# Design review: a nanobody against a Nocardioides FHA domain-containing protein

Starting nanobody, numbered sequentially along the chain: QVQLVESGGGLVQPGGSLRLSCAASGIDIRSNDVGWYRQAPGKQRELVARSNVDGPTNYADSVKGRFTISRDNDKSTVYLQMNSLKPEDTAVYYCNIRSPGPETGGLKWSWGQGTQVTVSS

Target, an FHA domain-containing protein from Nocardioides: MSALVVEVDGRVLRLEGKQVYRIGRAIEADVVLTAGSVSRQHAELQASDYGWVLVDNGSQFGTYVDDERVTEYPIERRVTVRCGPPAPGATLAIIPAEEYDVAAATPVAPAAPPATASSPAAPSYVV

Structure prediction before any mutation:
């Protein structure tokens, strides 16, 4: 089962070893978001036999990709997701680990400072 | 092990009809949400129709009134009746099953391999 990488709040979380990852305000979530408009059990990343599906769990203010509300969204490549309204919602990127690792292994000369791309952090379960 | 096999795709003229079938094995479709997705070349796979165990049937706006999802629980088969087909319906159609809750060691989602539908004159 492939791993996922989540970029949120300037941090990089690698999710591996489970078939369901929880996203929300609940402290037990695998991706903990602190914005008040985010539901406690806002969304999940659910494994499939061909990758992952992002599923909104009936959140109060919705889950969005490209400003369109989604209830389920198959993850095929890097996608930016917004949980809740633009403010005070939360934005995260979800990337298949294979895509993330290929980008990291093929050096590119970026114009921006490398600090956010060169220091993946361990997952944080408390915010 | 869950396996889903789609059939019934093909080439059809605009305005025509096709009926897609999805034979499921290794799972009881009676207790699971079942659905159809489609993917046109270069596009994101999108939901077409979903029959929920504990909720309303959902359809993409672009297919409402033209497509109907149904199931035959005794035959473990999910259907998609597609009427009034348009060139923009051209895609690979995938059936899927979503279990209502997580299972230890089991996958929440299972996908078929897809069946091509081509609507062209």
């Amino acid at each position: 089962m492939s791993a996922l990488v989540v970029e949120v709040d300037g941090r990089v979380l690698r999710l591996e070893g489970k078939q369901v990852y929880r996203i929300g305000r609940a402290i037990e979530a695998d991706v903990v978001l602190t914005a008040g408009s985010v539901s406690r059990q806002h969304a999940e990343l659910q494994a499939s036999d061909y990758g992952w599906v992002l599923v909104d769990n009936g959140s109060q203010f919705g889950t969005y990709v490209d400003d369109e509300r989604v209830t389920e969204y198959p993850i095929e490549r890097r996608v930016t997701v917004r949980c809740g309204p633009p403010a005070p919602g939360a934005t995260l990127a979800i990337i298949p680990a294979e895509e993330y690792d290929v980008a990291a292994a093929t050096p590119v000369a970026p114009a921006a400072p490398p600090a956010t791309a060169s220091s993946p952090a361990a997952p944080s379960y408390v915010v | 092990q869950v396996q889903l096999v789609e059939s019934g795709g093909g080439l059809v003229q605009p305005g025509g009809s096709l009926r897609l079938s999805c034979a499921a094995s290794g799972i009881d479709i009676r207790s699971n949400d079942v659905g159809w997705y489609r993917q046109a070349p270069g596009k994101q796979r999108e939901l077409v129709a979903r029959s929920n165990v504990d909720g309303p049937t959902n359809y993409a706006d672009s297919v409402k009134g033209r497509f109907t999802i149904s199931r035959d629980n005794d035959k473990s088969t999910v259907y998609l009746q597609m009427n009034s087909l348009k060139p923009e319906d051209t895609a690979v159609y995938y059936c899927n099953i979503r279990s209502p809750g997580p299972e230890t060691g089991g996958l929440k989602w299972s996908w078929g391999q897809g069946t091509q539908v081509t609507v062209s004159s």

The starting design sat on the target through its framework and two loops. Binder Arg50 (CDR2) and Arg98 (CDR3) formed salt bridges with target Glu72, to which framework Tyr37 hydrogen-bonded. Binder Gln39 and Gln44 engaged target Glu76 and Tyr73. Binder Leu107, Lys108, Trp109 and Trp111 lay along target Gln46 through Tyr50.

Nothing was measured in a laboratory: every structure and outcome was computed. Each candidate carried mutations to the incumbent, the best binder so far.

## Candidate 1

With arginine 50 to phenylalanine and glycine 105 to serine, binding was predicted to be far worse than the incumbent's. No reliable pose emerged. Gly105, in CDR3, had only grazed target Gln19, whereas Arg50 had paired with target Glu72. Phenylalanine has no charge to offer a carboxylate, making it the likelier cause.

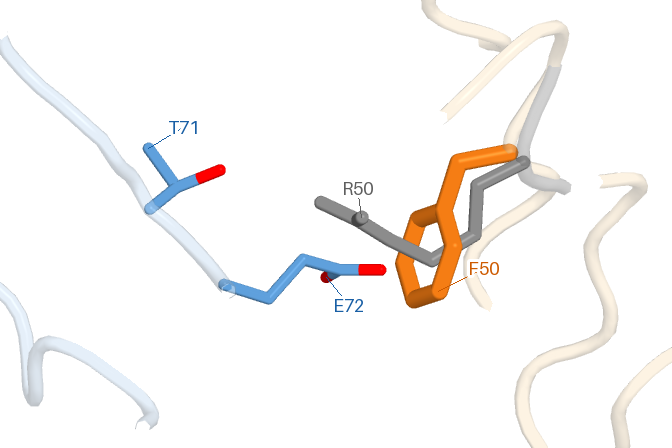
Arginine 50 to phenylalanine, overlaid on the earlier pose near target Thr71 and Glu72, with the old side chain gray, the new one orange and the target blue. The close-ups each come from a single predicted structure, whose polar contacts are dashed; the text follows the consensus of the predictions, so the two can differ.

## Candidate 2

For glycine 105 to tyrosine and lysine 108 to tyrosine, the model expected binding to strengthen, and this became the incumbent. Tyr105 rested against target Val20. Lys108 had touched target Gln46 and made a main-chain hydrogen bond with Ala47; Tyr108 instead covered Ala47, Ser48 and Asp49, bonding to the Asp49 backbone. The broad rings plausibly outweighed contacts lost by binder Gln44 and Leu107.

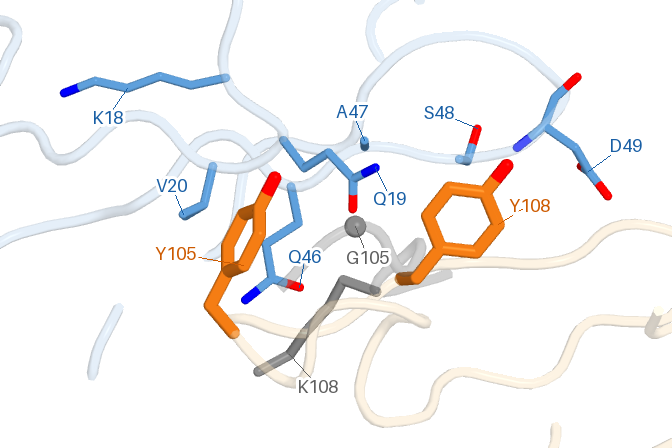
Lysine 108 to tyrosine and glycine 105 to tyrosine, near target Val20 and Gln46 through Asp49.

## Candidate 3

In simulations, tyrosine 105 to glycine with tyrosine 108 to histidine was predicted to bind less favorably than the incumbent. Gly105 only brushed target Val20. His108 hydrogen-bonded to target Asp49 but packed against Ser48 alone, suggesting that the smaller ring covered this stretch less well. Framework Arg45, Leu47 and Trp111 also lost contacts, although binder Gln44 and Pro102 gained some.

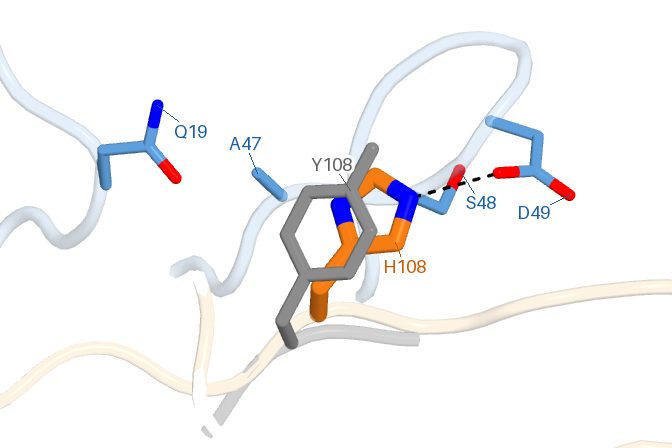
Tyrosine 108 to histidine, near target Ala47, Ser48 and Asp49.

## Candidate 4

Arginine 50 to tyrosine, paired with tyrosine 108 to histidine, was judged much worse in predicted binding. The complex could not be modelled with confidence. His108 had allowed a pose in candidate 3, so suspicion fell on Tyr50, whose neutral hydroxyl could not replace the salt bridge to target Glu72.

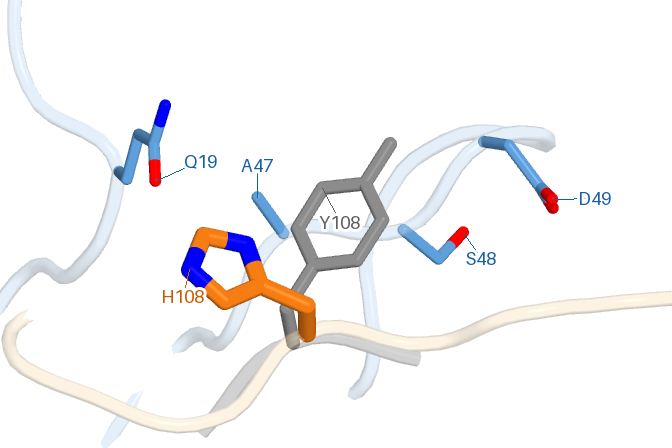
Tyrosine 108 to histidine, overlaid on the earlier pose near target Ala47 through Asp49.

## Candidate 5

For arginine 50 to serine and glutamate 103 to aspartate, binding was expected to fall sharply. No dependable pose was found. Glu103, in CDR3, had held no steady contact. Small, polar serine fared no better at position 50 than the rings had, suggesting that target Glu72 needed arginine's charge and reach.

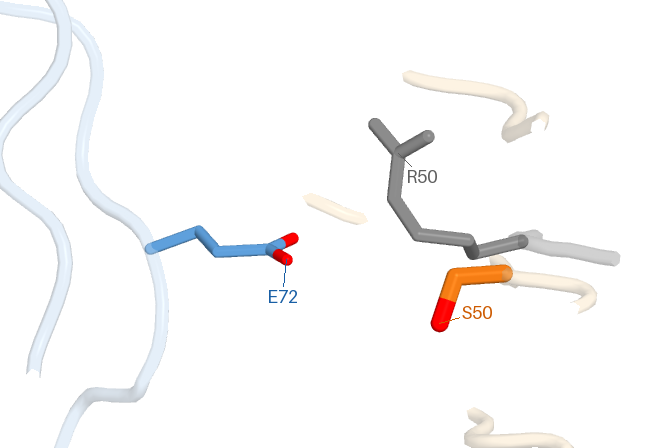
Arginine 50 to serine, near target Glu72.

## Candidate 6

A candidate combining arginine 50 to tyrosine, glutamate 103 to asparagine, tyrosine 108 to threonine and tryptophan 109 to glutamine was computed to bind far less favorably. It had no credible pose. Trp109 had hydrogen-bonded to target Gln46 and packed against Ser48, Val53, Val55 and Glu72. With the Arg50 charge and Tyr108 ring also removed, no single cause could be identified.

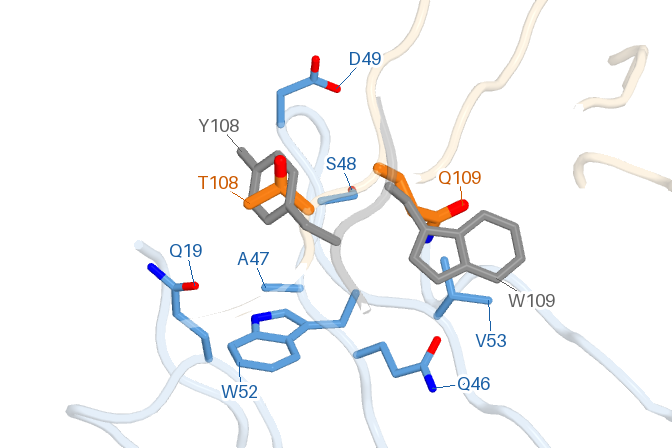
Tryptophan 109 to glutamine and tyrosine 108 to threonine, overlaid on the earlier pose near target Gln46 through Asp49 and Val53.

## Candidate 7

Aspartate 54 to asparagine, proline 102 to alanine, tyrosine 105 to glycine and serine 110 to tyrosine together improved predicted binding, and all four were carried forward. Tyr110 packed against target Asp49, which serine had hardly reached. The Ala102 backbone hydrogen-bonded to target Gln19, plausibly because alanine freed the loop from proline's constraint. Asn54, in CDR2, made no steady contact.

Binder Glu103 and Tyr108 gained packing on target Lys18 and Gln19, respectively, while Arg45, Leu47 and Trp109 each lost a contact. Gly105 gave up target Val20, so that contact appeared dispensable.

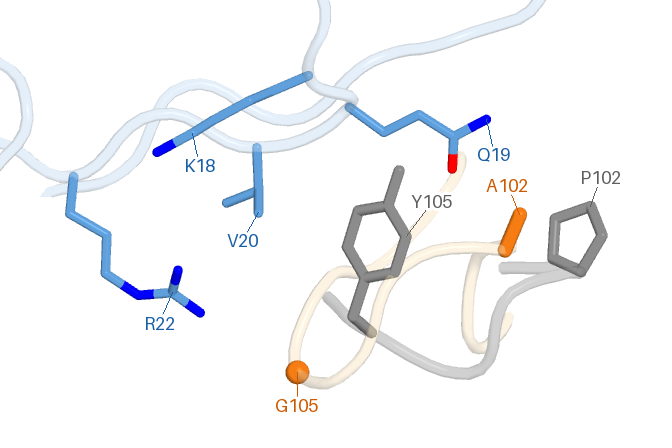
Tyrosine 105 to glycine and proline 102 to alanine, near target Lys18, Gln19, Val20 and Arg22.

## Candidate 8

For asparagine 52 to arginine and tryptophan 109 to threonine, the model expected a large drop in binding. It settled on no pose. Asn52, in CDR2, had lacked a steady contact, so the likelier cause was threonine, too short to span target Gln46, Val53 and Glu72 as tryptophan had.

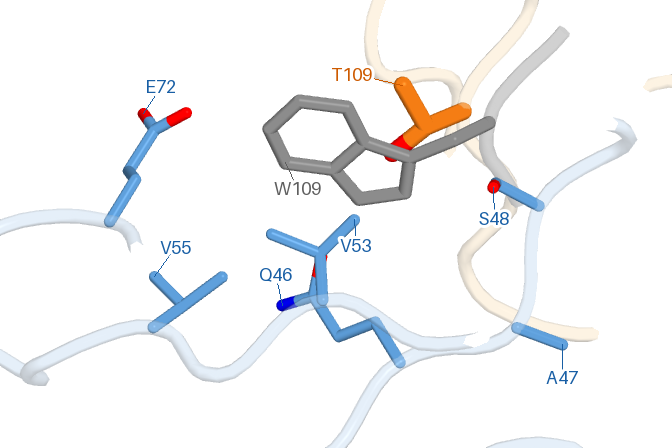
Tryptophan 109 to threonine, near target Gln46, Val53, Val55 and Glu72.

## Candidate 9

In simulations, the candidate with threonine 57 to aspartate, asparagine 58 to leucine, tyrosine 108 to arginine and tyrosine 110 to serine was predicted to bind much less favorably. The pose was uncertain. The two CDR2 positions had made no steady contact, while both tyrosines had packed against target Asp49. Arginine could in principle pair with that acid, but apparently did not compensate for the rings.

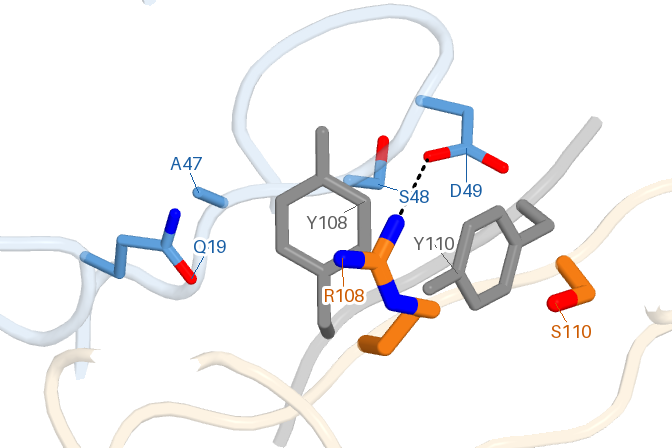
Tyrosine 108 to arginine and tyrosine 110 to serine, near target Gln19 and Ala47 through Asp49.

## Candidate 10

With glutamate 103 to tyrosine and tryptophan 109 to phenylalanine, predicted binding was far worse. No trustworthy pose remained. Phenylalanine was aromatic but smaller, and lacked the indole nitrogen able to hydrogen-bond to target Gln46. Glu103 had by then engaged target Lys18 and Gln19, so either mutation could have mattered.

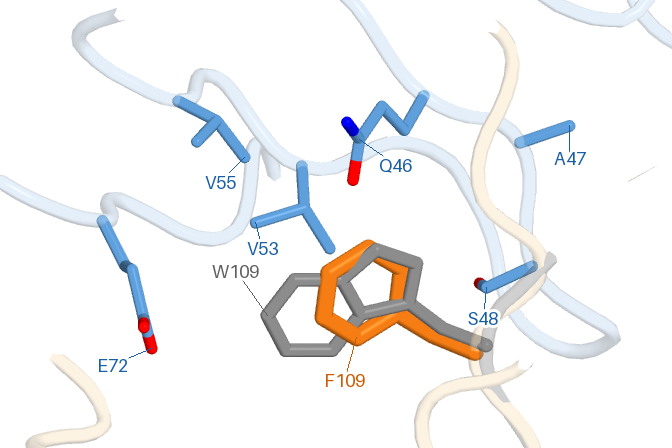
Tryptophan 109 to phenylalanine, overlaid on the earlier pose near target Gln46, Val53 and Glu72.

## Candidate 11

For arginine 98 to asparagine and tyrosine 108 to asparagine, binding was expected to weaken greatly. The binder could not be placed reliably. Short, neutral asparagine could supply neither the second salt bridge to target Glu72 nor a ring over target Ala47 through Asp49; the two losses were not separated.

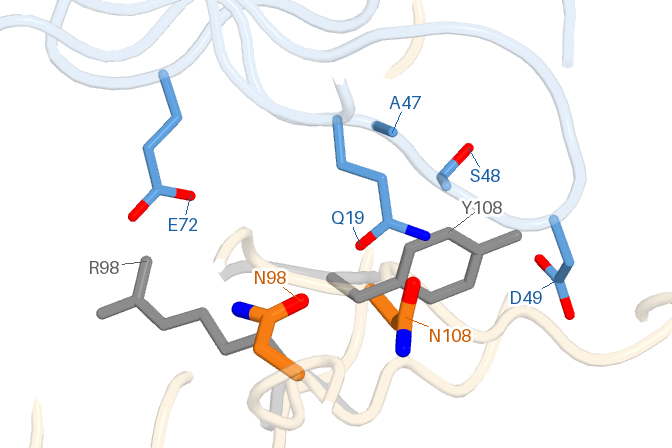
Tyrosine 108 to asparagine and arginine 98 to asparagine, overlaid on the earlier pose near target Asp49 and Glu72.

## Candidate 12

The combination of glutamate 103 to aspartate, threonine 104 to lysine, tyrosine 108 to aspartate and tyrosine 110 to histidine was computed to bind far less favorably. It lacked a convincing pose. Both tyrosines beside target Asp49 were gone, and Asp108 may have been repelled by that acid. The shorter Asp103 and the charge at 104, previously near target Arg22, might also have contributed.

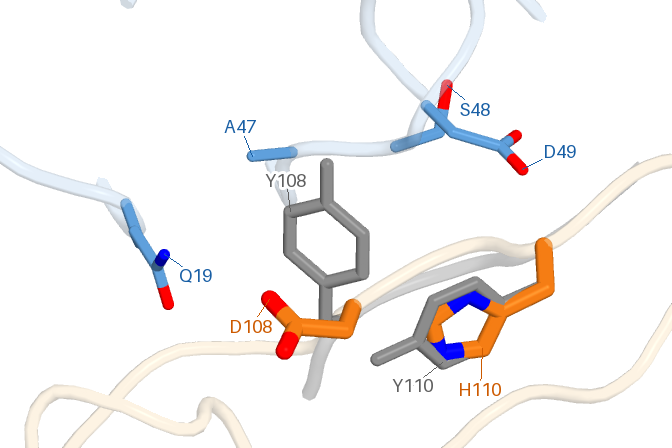
Tyrosine 108 to aspartate and tyrosine 110 to histidine, overlaid on the earlier pose near target Ala47 through Asp49.

## Candidate 13

Valine 53 to isoleucine with threonine 104 to aspartate was judged better in predicted binding and became the incumbent. Thr104 had only skimmed target Arg22; Asp104 hydrogen-bonded to it through the binder's backbone, with no salt bridge. Ile53, in CDR2, made no steady contact. Binder Leu47 and Trp109 regained packing on target Glu72 and Val55, respectively, so the gain may have been partly indirect.

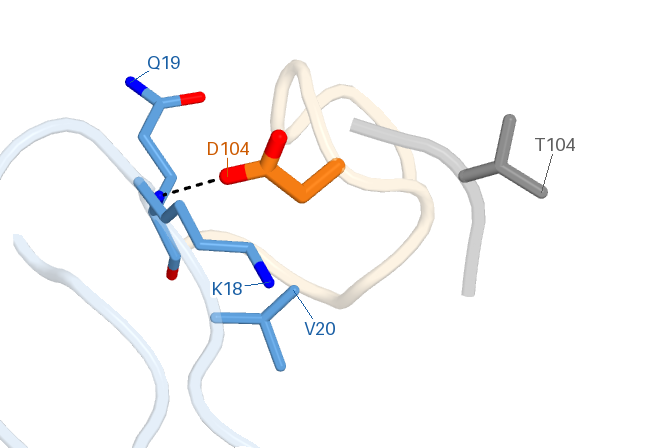
Threonine 104 to aspartate near target Lys18, Gln19 and Val20, with the old binder overlaid on the new pose.

## Candidate 14

For aspartate 104 to glutamate and tyrosine 110 to glutamate, the model expected binding to fall steeply. No firm pose was obtained. Glu104 preserved the charge with a longer side chain, while Glu110 put an acid where a ring had rested on target Asp49. Repulsion there was a plausible cause.

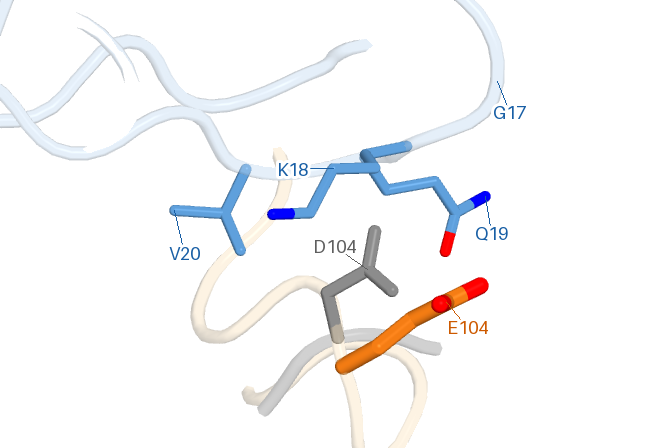
Aspartate 104 to glutamate, overlaid on the earlier pose near target Gly17 through Val20.

## Candidate 15

In simulations, aspartate 104 to tryptophan with tyrosine 110 to leucine was predicted to bind far less favorably than the incumbent. The pose shifted. Trp104 lost the bond to target Arg22 and found no steady partner. Leu110 still packed against target Asp49, but binder Tyr108 lost its packing there and its bond to the Ser48 backbone. Either mutation may have displaced the loop.

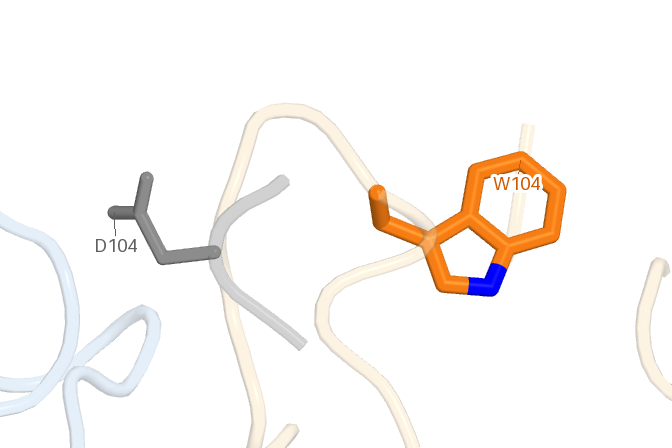
Aspartate 104 to tryptophan, with the old binder overlaid on the new pose and no target residue close enough to draw.

## The final design and what the target favored

Candidate 13 was the best overall: QVQLVESGGGLVQPGGSLRLSCAASGIDIRSNDVGWYRQAPGKQRELVARSNINGPTNYADSVKGRFTISRDNDKSTVYLQMNSLKPEDTAVYYCNIRSPGAEDGGLYWYWGQGTQVTVSS

It differed from the start at Ile53, Asn54, Ala102, Asp104, Tyr108 and Tyr110. Its predicted binding was far better, although confidence in the interface was only moderate.

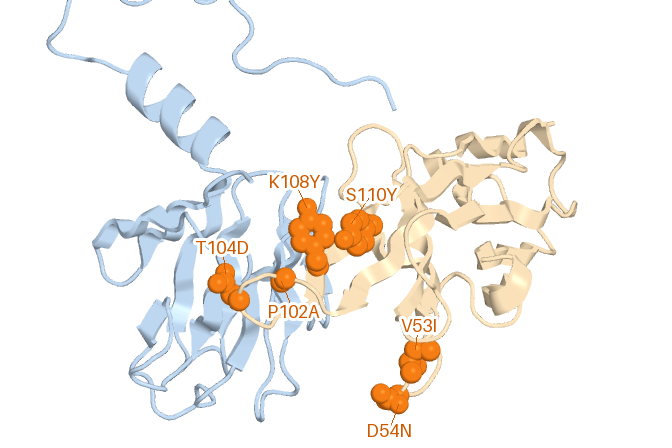
The final complex, with the target pale blue, the binder pale orange and side chains differing from the start as orange spheres.

The predictions favored long, positive side chains at binder positions 50 and 98, facing target Glu72. Framework Tyr37 and Leu47 supported that site, while Gln39, Gln44 and Arg45 held neighboring target Tyr73, Pro74 and Glu76.

Along target Gln46 through Tyr50, they favored large aromatics capable of hydrogen bonding: binder Tyr108, Trp109, Tyr110 and Trp111, with Trp109 also covering target Val53 and Val55. Binder Glu103 and Asp104 added contacts with target Gln19 and Arg22, and position 105 needed no bulk.

The predictions argued against neutralizing either arginine, shrinking Trp109, replacing Tyr108, putting acids beside target Asp49, or adding bulk at binder position 104. Every candidate carried several mutations, so these preferences remained inferences, best supported by the repeated losses at binder positions 50, 108 and 109.